# Changing a nanobody against LSm6

The target is U6 snRNA-associated Sm-like protein LSm6.

Target sequence: MSLRKQTPSDFLKQIIGRPVVVKLNSGVDYRGVLACLDGYMNIALEQTEEYVNGQLKNKYGDAFIRGNNVLYISTQKRRM

Starting nanobody, numbered sequentially along the chain: QVQLVESGGGLVQAGGSLRLSCAASESTSSIDTMGWFRQAPGPEREFVATIIWSDGSTYYRNSVKGRFTISRDNAKNTVYLQMNNMKPEDTAVYYCAAARRLRGSPPAPFIYWGQGTQVTVSS

Co-folded model of the target and the binder:
Amino acid sequence: MSLRKQTPSDFLKQIIGRPVVVKLNSGVDYRGVLACLDGYMNIALEQTEEYVNGQLKNKYGDAFIRGNNVLYISTQKRRM
Amino acid sequence: QVQLVESGGGLVQAGGSLRLSCAASESTSSIDTMGWFRQAPGPEREFVATIIWSDGSTYYRNSVKGRFTISRDNAKNTVYLQMNNMKPEDTAVYYCAAARRLRGSPPAPFIYWGQGTQVTVSS
Repeated sequence: MSLRKQTPSDFLKQIIGRPVVVKLNSGVDYRGVLACLDGYMNIALEQTEEYVNGQLKNKYGDAFIRGNNVLYISTQKRRM
Repeated sequence: QVQLVESGGGLVQAGGSLRLSCAASESTSSIDTMGWFRQAPGPEREFVATIIWSDGSTYYRNSVKGRFTISRDNAKNTVYLQMNNMKPEDTAVYYCAAARRLRGSPPAPFIYWGQGTQVTVSS
């Protein structure tokens, strides 16, 4: 028995399978469903959309993003 | 252009195992990662697993971790998907896919696709 403790690793596990925004060092955003994320920010996204200055520029479908390009990952607001 | 050919699909009992193979017809030197997607009867194709060609790192959809293993044979330009403890929800057409590294483009989109191989898990 232990007190519940939330680590950074626990947070990352909670966002797998959820809609996310991946911000790259270039300033470009990718939106999609997070399929895989590791501790070096390597990312597999489903239904990937590229946004530049708030505008949808490309749809890549399924894509892999190397972690060295990633500035941060955040969740999208759910729509229900 | 890289052509991908899957094999090894079929019917398997729940709890059973199946191994898929995907051979690339040409050199994989421009390939960033190769992996597997699946599409069940219904709306969307989903990511299953991928392996990074340069260093062998593997990534899995959460629902298959611990049950599925992706591996590669560089000499044969082939990736494998070992599927263990299979469940009825694993029933789908499985597609091999390869992501090409594009100059100046940080995402590696999966642009090469096989024709798919049916996997059916009977309950």

Every structure and effect on binding here is a computed prediction, not a measurement.

## Leucine in place of Pro107

Pro107, in the binder's CDR3 loop, rests against target Tyr30 and Tyr60. With leucine here, is the binder predicted to hold on more firmly?

Result: Yes, far more firmly, and this mutant becomes the incumbent. Leu107 keeps both tyrosines and adds target Ala63 and Ile65, probably filling a hydrophobic patch more fully. Binder Leu102 also gains contact with target Tyr60, and binder Ser105 hydrogen-bonds to target Tyr30.

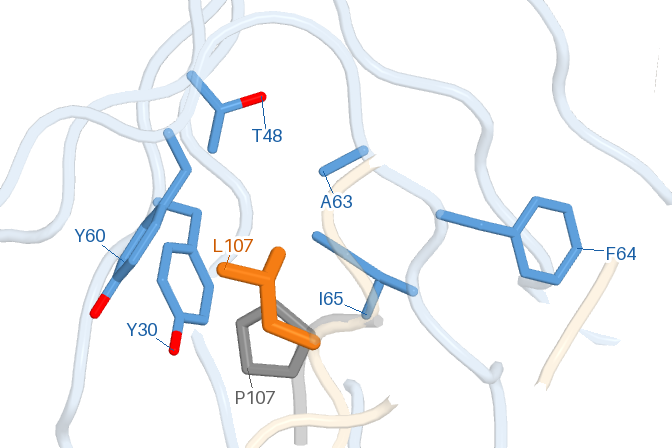
Leucine (orange) in place of Pro107 (gray), with target Tyr30, Tyr60, Ala63 and Ile65 in blue. The close-ups each come from a single predicted structure, whose polar contacts are dashed; the text counts only contacts that most of the models share.

## Phenylalanine in place of Leu107, methionine in place of Pro109

Binder Leu107 covers that patch, while its neighbor Pro109 touches target Tyr60. After both changes, how well is the nanobody expected to bind?

Result: Far less well. No reliable binding arrangement emerges. Phenylalanine may be too bulky, or the loop may need proline's stiffness.

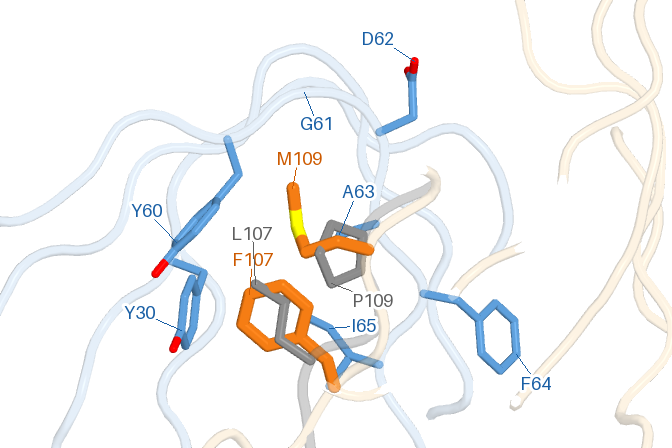
Phenylalanine at 107 and methionine at 109, near target Tyr30, Tyr60 and Ala63.

## Isoleucine in place of Thr33, tryptophan in place of Leu107

Thr33, in CDR1, touches target Phe64, and binder Leu107 occupies the patch. Do these changes reduce predicted affinity?

Result: Yes, sharply. The binder cannot be placed with confidence. Tryptophan may overcrowd the patch, though the isoleucine could also be responsible.

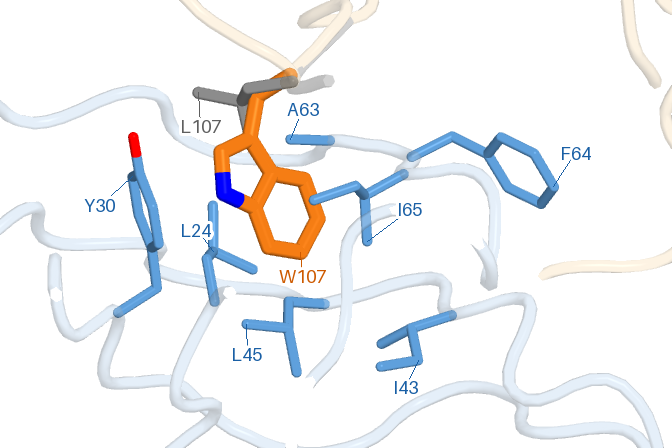
Tryptophan at 107, near target Tyr30, Ala63 and Ile65.

## Glycine in place of Leu102, alanine in place of Leu107

Both CDR3 leucines touch target Tyr60, with Leu107 spanning the rest of the patch. Does shrinking them improve or worsen modelled binding?

Result: It worsens it greatly. Gly102 makes no lasting contact, and Ala107 reaches only target Tyr30. Lost hydrophobic packing is the likely cause.

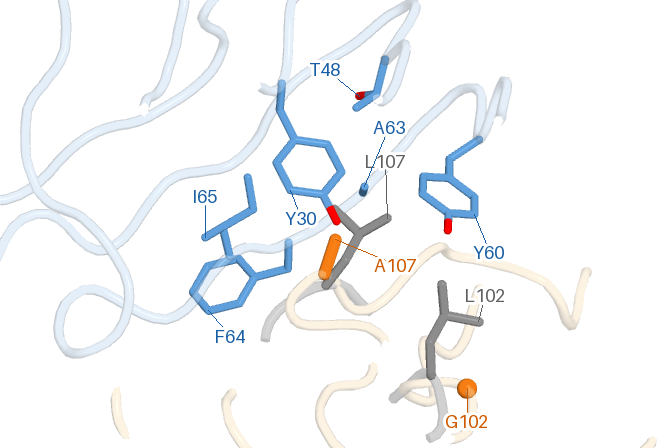
Glycine at 102 and alanine at 107, with target Tyr30 and Tyr60.

## Serine in place of Thr33, leucine in place of Ala108

Binder Thr33 leans on target Phe64, and binder Ala108 forms a backbone-to-backbone hydrogen bond with it. Does this pair tend to improve or spoil predicted binding?

Result: It improves it, and both changes join Leu107 in the incumbent. Leu108 keeps the backbone bond and adds packing against Phe64, while Ser33 has no stable contact. Binder Asp32 loses its salt bridge to target Arg66, and binder Glu44 its hydrogen bond to target Gln47. The new packing may outweigh those losses, but neither change can be credited alone.

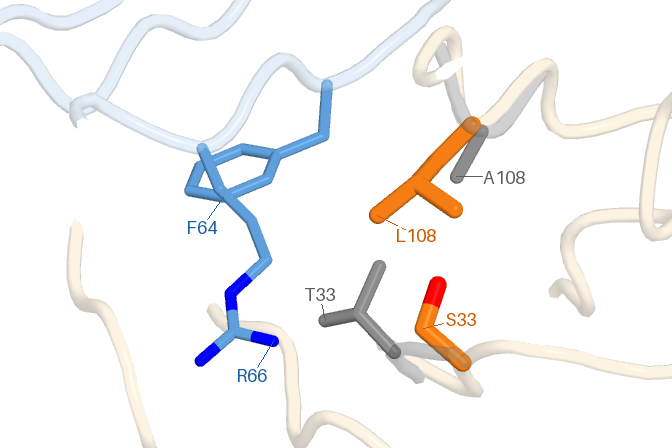
Serine at 33 and leucine at 108, with target Phe64 and Arg66.

## Arginine in place of Phe110

Binder Phe110 pairs its backbone with target Asp62 and lies along Asp62, Ala63 and Phe64. Would arginine give a firmer predicted hold?

Result: No, a much weaker one, with no dependable model of the complex. Despite the nearby acid, this strand seems to prefer an aromatic ring to a flexible, charged side chain.

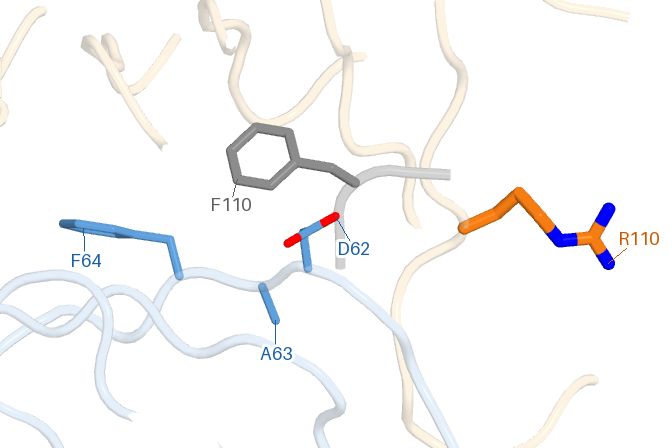
Arginine at 110, overlaid on the incumbent's pose beside target Asp62, Ala63 and Phe64.

## Isoleucine in place of Leu107, valine in place of Leu108

These binder leucines cover the hydrophobic patch and target Phe64, respectively. How well is the double mutant expected to bind?

Result: Less well. Both positions keep their contacts, and Ile107 adds target Thr48. However, binder Asp55 loses the incumbent's salt bridge to target Arg66, and binder Phe110 leaves target Phe64. Both new side chains branch next to the backbone, which may shift the loop.

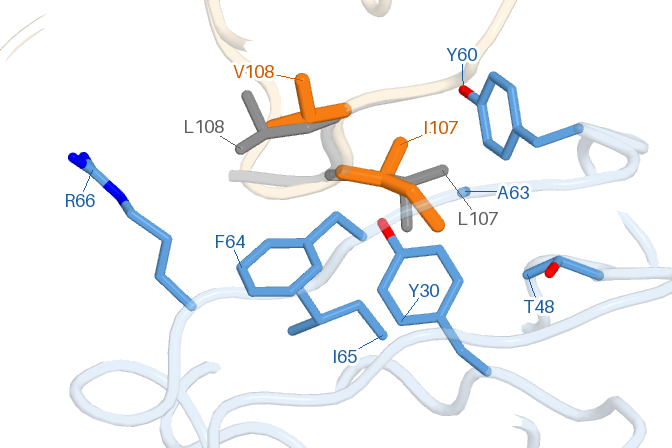
Isoleucine at 107 and valine at 108, near target Thr48, Tyr60 and Phe64.

## Proline in place of Ile52, lysine in place of Ser57

In CDR2, Ile52 rests on target Arg66, which Ser57 only grazes. Do these changes lower computed affinity?

Result: Yes, steeply. No convincing complex emerges. Proline may distort the loop, and lysine may repel the arginine.

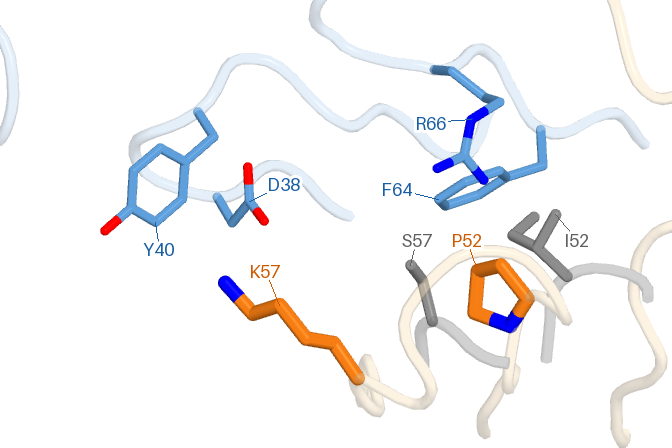
Proline at 52 and lysine at 57, with target Asp38, Phe64 and Arg66.

## Isoleucine in place of Tyr59, leucine in place of Pro109

Binder Tyr59 lies against target Asn42 and Phe64, and binder Pro109 against target Tyr60. Is predicted binding better or worse with both replaced?

Result: Far worse. The binder's placement becomes uncertain, so contacts cannot show which change is responsible.

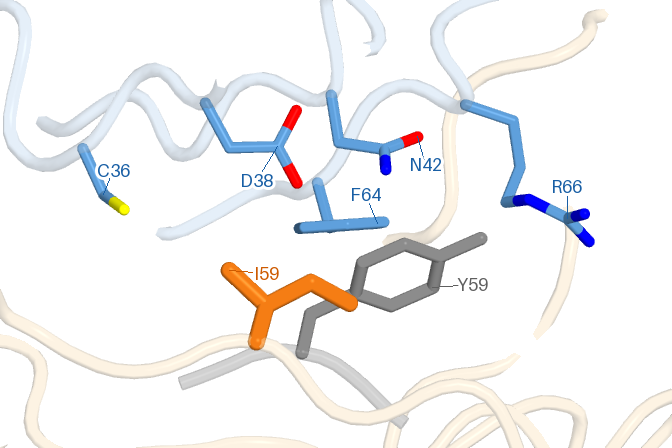
Isoleucine at 59, near target Asn42 and Phe64.

## Isoleucine in place of Leu108

Binder Leu108 holds target Phe64 through both backbone and side chain. Does its isomer tend to help or spoil modelled binding?

Result: It spoils it. Ile108 keeps those contacts and adds target Arg66, while binder Asp32 and Glu44 regain their earlier partners. Yet, as in the valine-containing mutant, binder Asp55 loses target Arg66 and binder Phe110 loses target Phe64. Side-chain shape appears to matter here.

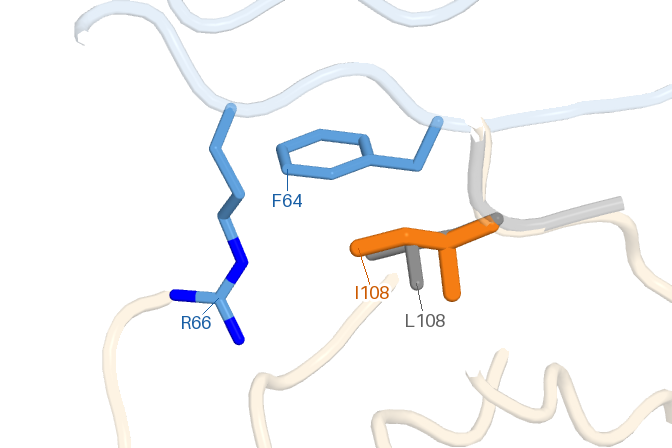
Isoleucine at 108, beside target Phe64 and Arg66.

## Leucine in place of Tyr59, arginine in place of Phe110

Both binder rings touch target Phe64, among other residues. Would the nanobody be expected to grip more firmly with these replacements?

Result: No, far less firmly, and its position is unresolved. Arg110 alone is already very damaging, so this says little about Leu59.

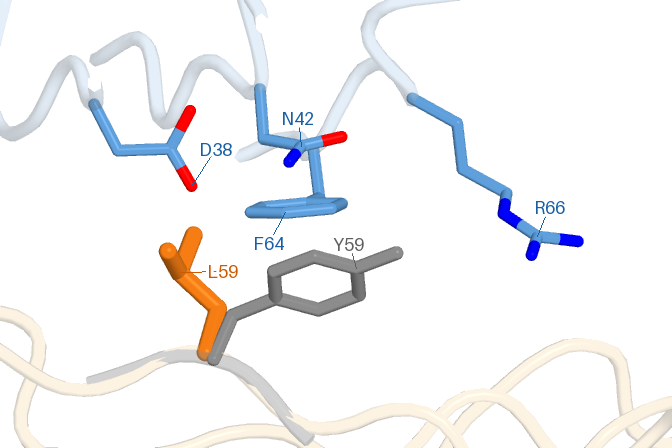
Leucine at 59, overlaid on the incumbent's pose near target Asn42 and Phe64.

## Proline in place of Leu107

Binder Leu107 contacts target Tyr30, Tyr60, Ala63 and Ile65. With the original proline restored, how good is predicted binding?

Result: Much poorer. Pro107 keeps only Tyr30 and Ile65. A new hydrogen bond from binder Tyr59 to target Arg66 apparently cannot make up for the lost packing.

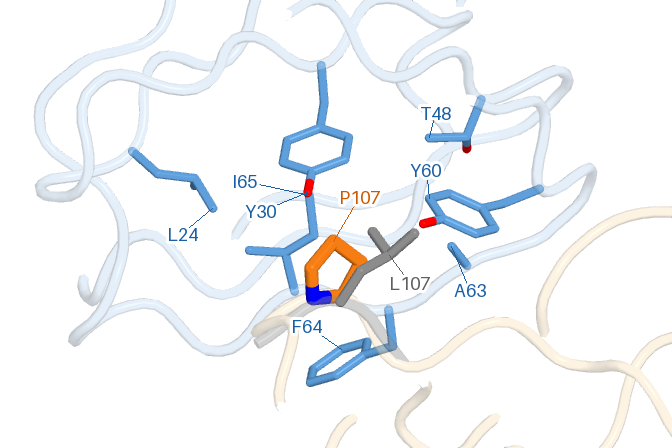
Proline at 107, with target Tyr30, Tyr60, Ala63 and Ile65.

## Valine in place of Leu107

Binder Leu107 spans that same patch with one more carbon than valine has. Does the shorter side chain reduce predicted affinity?

Result: Yes, it does. Val107 keeps target Tyr30, Tyr60 and Ile65 but misses Ala63, suggesting that leucine's reach matters.

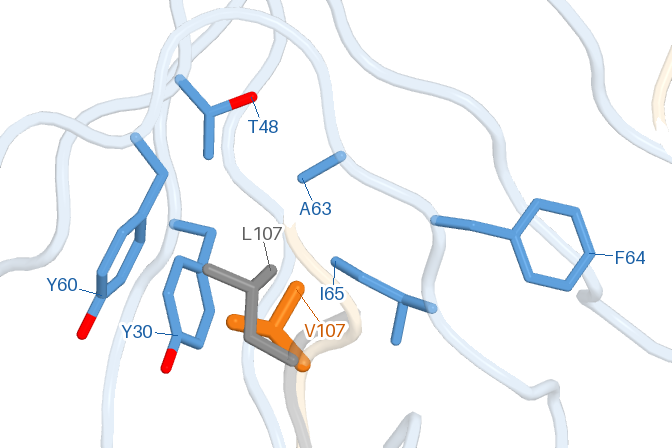
Valine at 107, with target Tyr30, Tyr60, Ala63 and Ile65.

## Serine in place of Ile52, alanine in place of Leu108

Binder Ile52 sits against target Arg66, and binder Leu108 against target Phe64. Do smaller residues improve or worsen computed binding?

Result: They worsen it greatly. Ser52 hydrogen-bonds to Arg66, whose salt bridge passes from binder Asp55 to Asp32. Ala108 keeps only its backbone bond. Lost packing at either position could explain the drop.

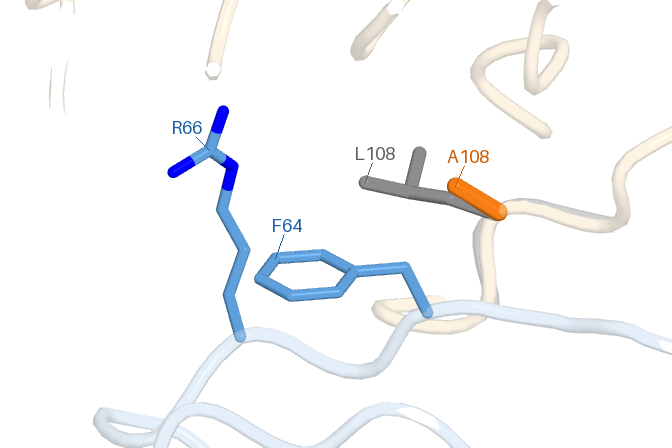
Alanine at 108, with target Phe64 and Arg66.

## Tryptophan in place of Asp55

Asp55, in CDR2, forms a salt bridge with target Arg66. Is tryptophan predicted to improve or spoil binding?

Result: It spoils it badly, leaving no trustworthy placement. Lost charge, added bulk or both may be responsible.

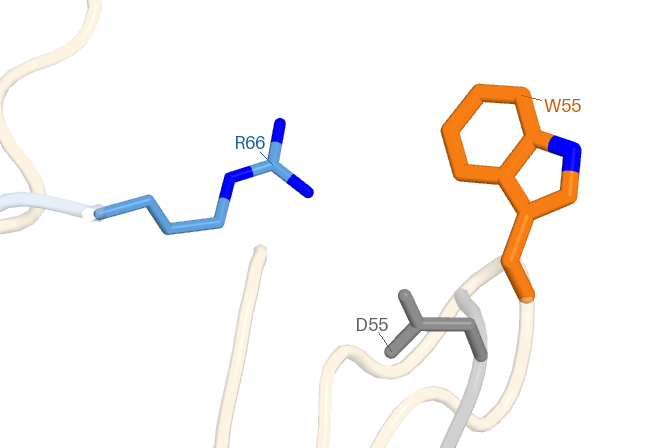
Tryptophan at 55, with target Arg66.

## Threonine in place of Asp55

Binder Asp55 offers target Arg66 a negative charge. Would small, neutral threonine give a firmer modelled hold?

Result: No, a far weaker one. Thr55 makes no persistent contact with the target. Since small and large neutral replacements both fare badly, the charge is probably what counts.

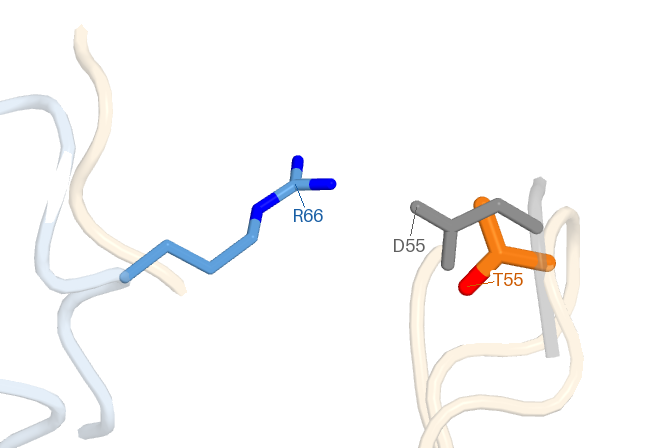
Threonine at 55, with target Arg66.

## Lysine in place of Ser54, serine in place of Tyr59

Binder Ser54 just brushes target Arg66, while binder Tyr59 covers target Asn42 and Phe64. How well is this mutant expected to bind?

Result: Far less well. Lys54 finds no stable partner, and Ser59 trades the ring's packing for a hydrogen bond to target Asp38. Target Arg66 again switches from binder Asp55 to Asp32. Either the missing ring or the added positive charge could be costly.

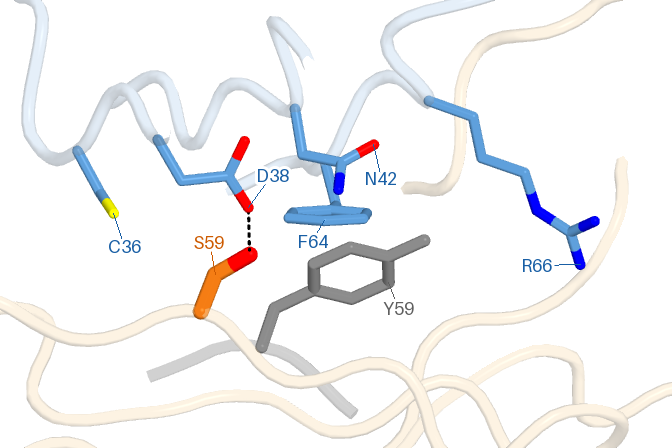
Serine at 59, with target Asp38, Asn42 and Phe64.

## What LSm6 wants from a binder

The best design carries serine in place of Thr33 and leucines in place of Pro107 and Ala108. It is predicted to bind far better than the starting nanobody.

Final sequence: QVQLVESGGGLVQAGGSLRLSCAASESTSSIDSMGWFRQAPGPEREFVATIIWSDGSTYYRNSVKGRFTISRDNAKNTVYLQMNNMKPEDTAVYYCAAARRLRGSPLLPFIYWGQGTQVTVSS

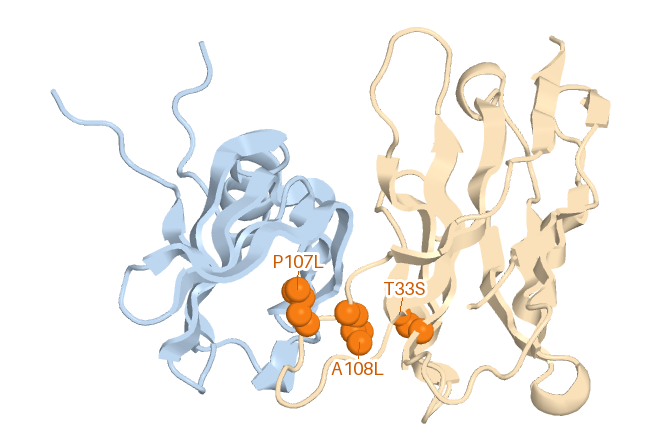
The final complex, with the target pale blue, the binder pale orange and the changed side chains as orange spheres.

The predictions favor a CDR3 whose backbone, at positions 108 and 110, pairs with target Phe64 and Asp62. Leucine is the best tested residue at binder position 107, against target Tyr30, Tyr60, Ala63 and Ile65, and at 108, against target Phe64. They also favor keeping the binder's aromatic Phe110 and a negative charge at 55, facing target Arg66. Binder Ile52, Tyr59, Leu102 and Pro109 look worth keeping too, although each is only changed alongside another residue.

The predictions argue against shrinking position 107, branching next to the backbone at 107 or 108, placing arginine at 110 and neutralizing 55. Large rings at 107 also look risky, on the evidence of double mutants. Hydrophobic side chains seem to suit this surface only when their shape fits it.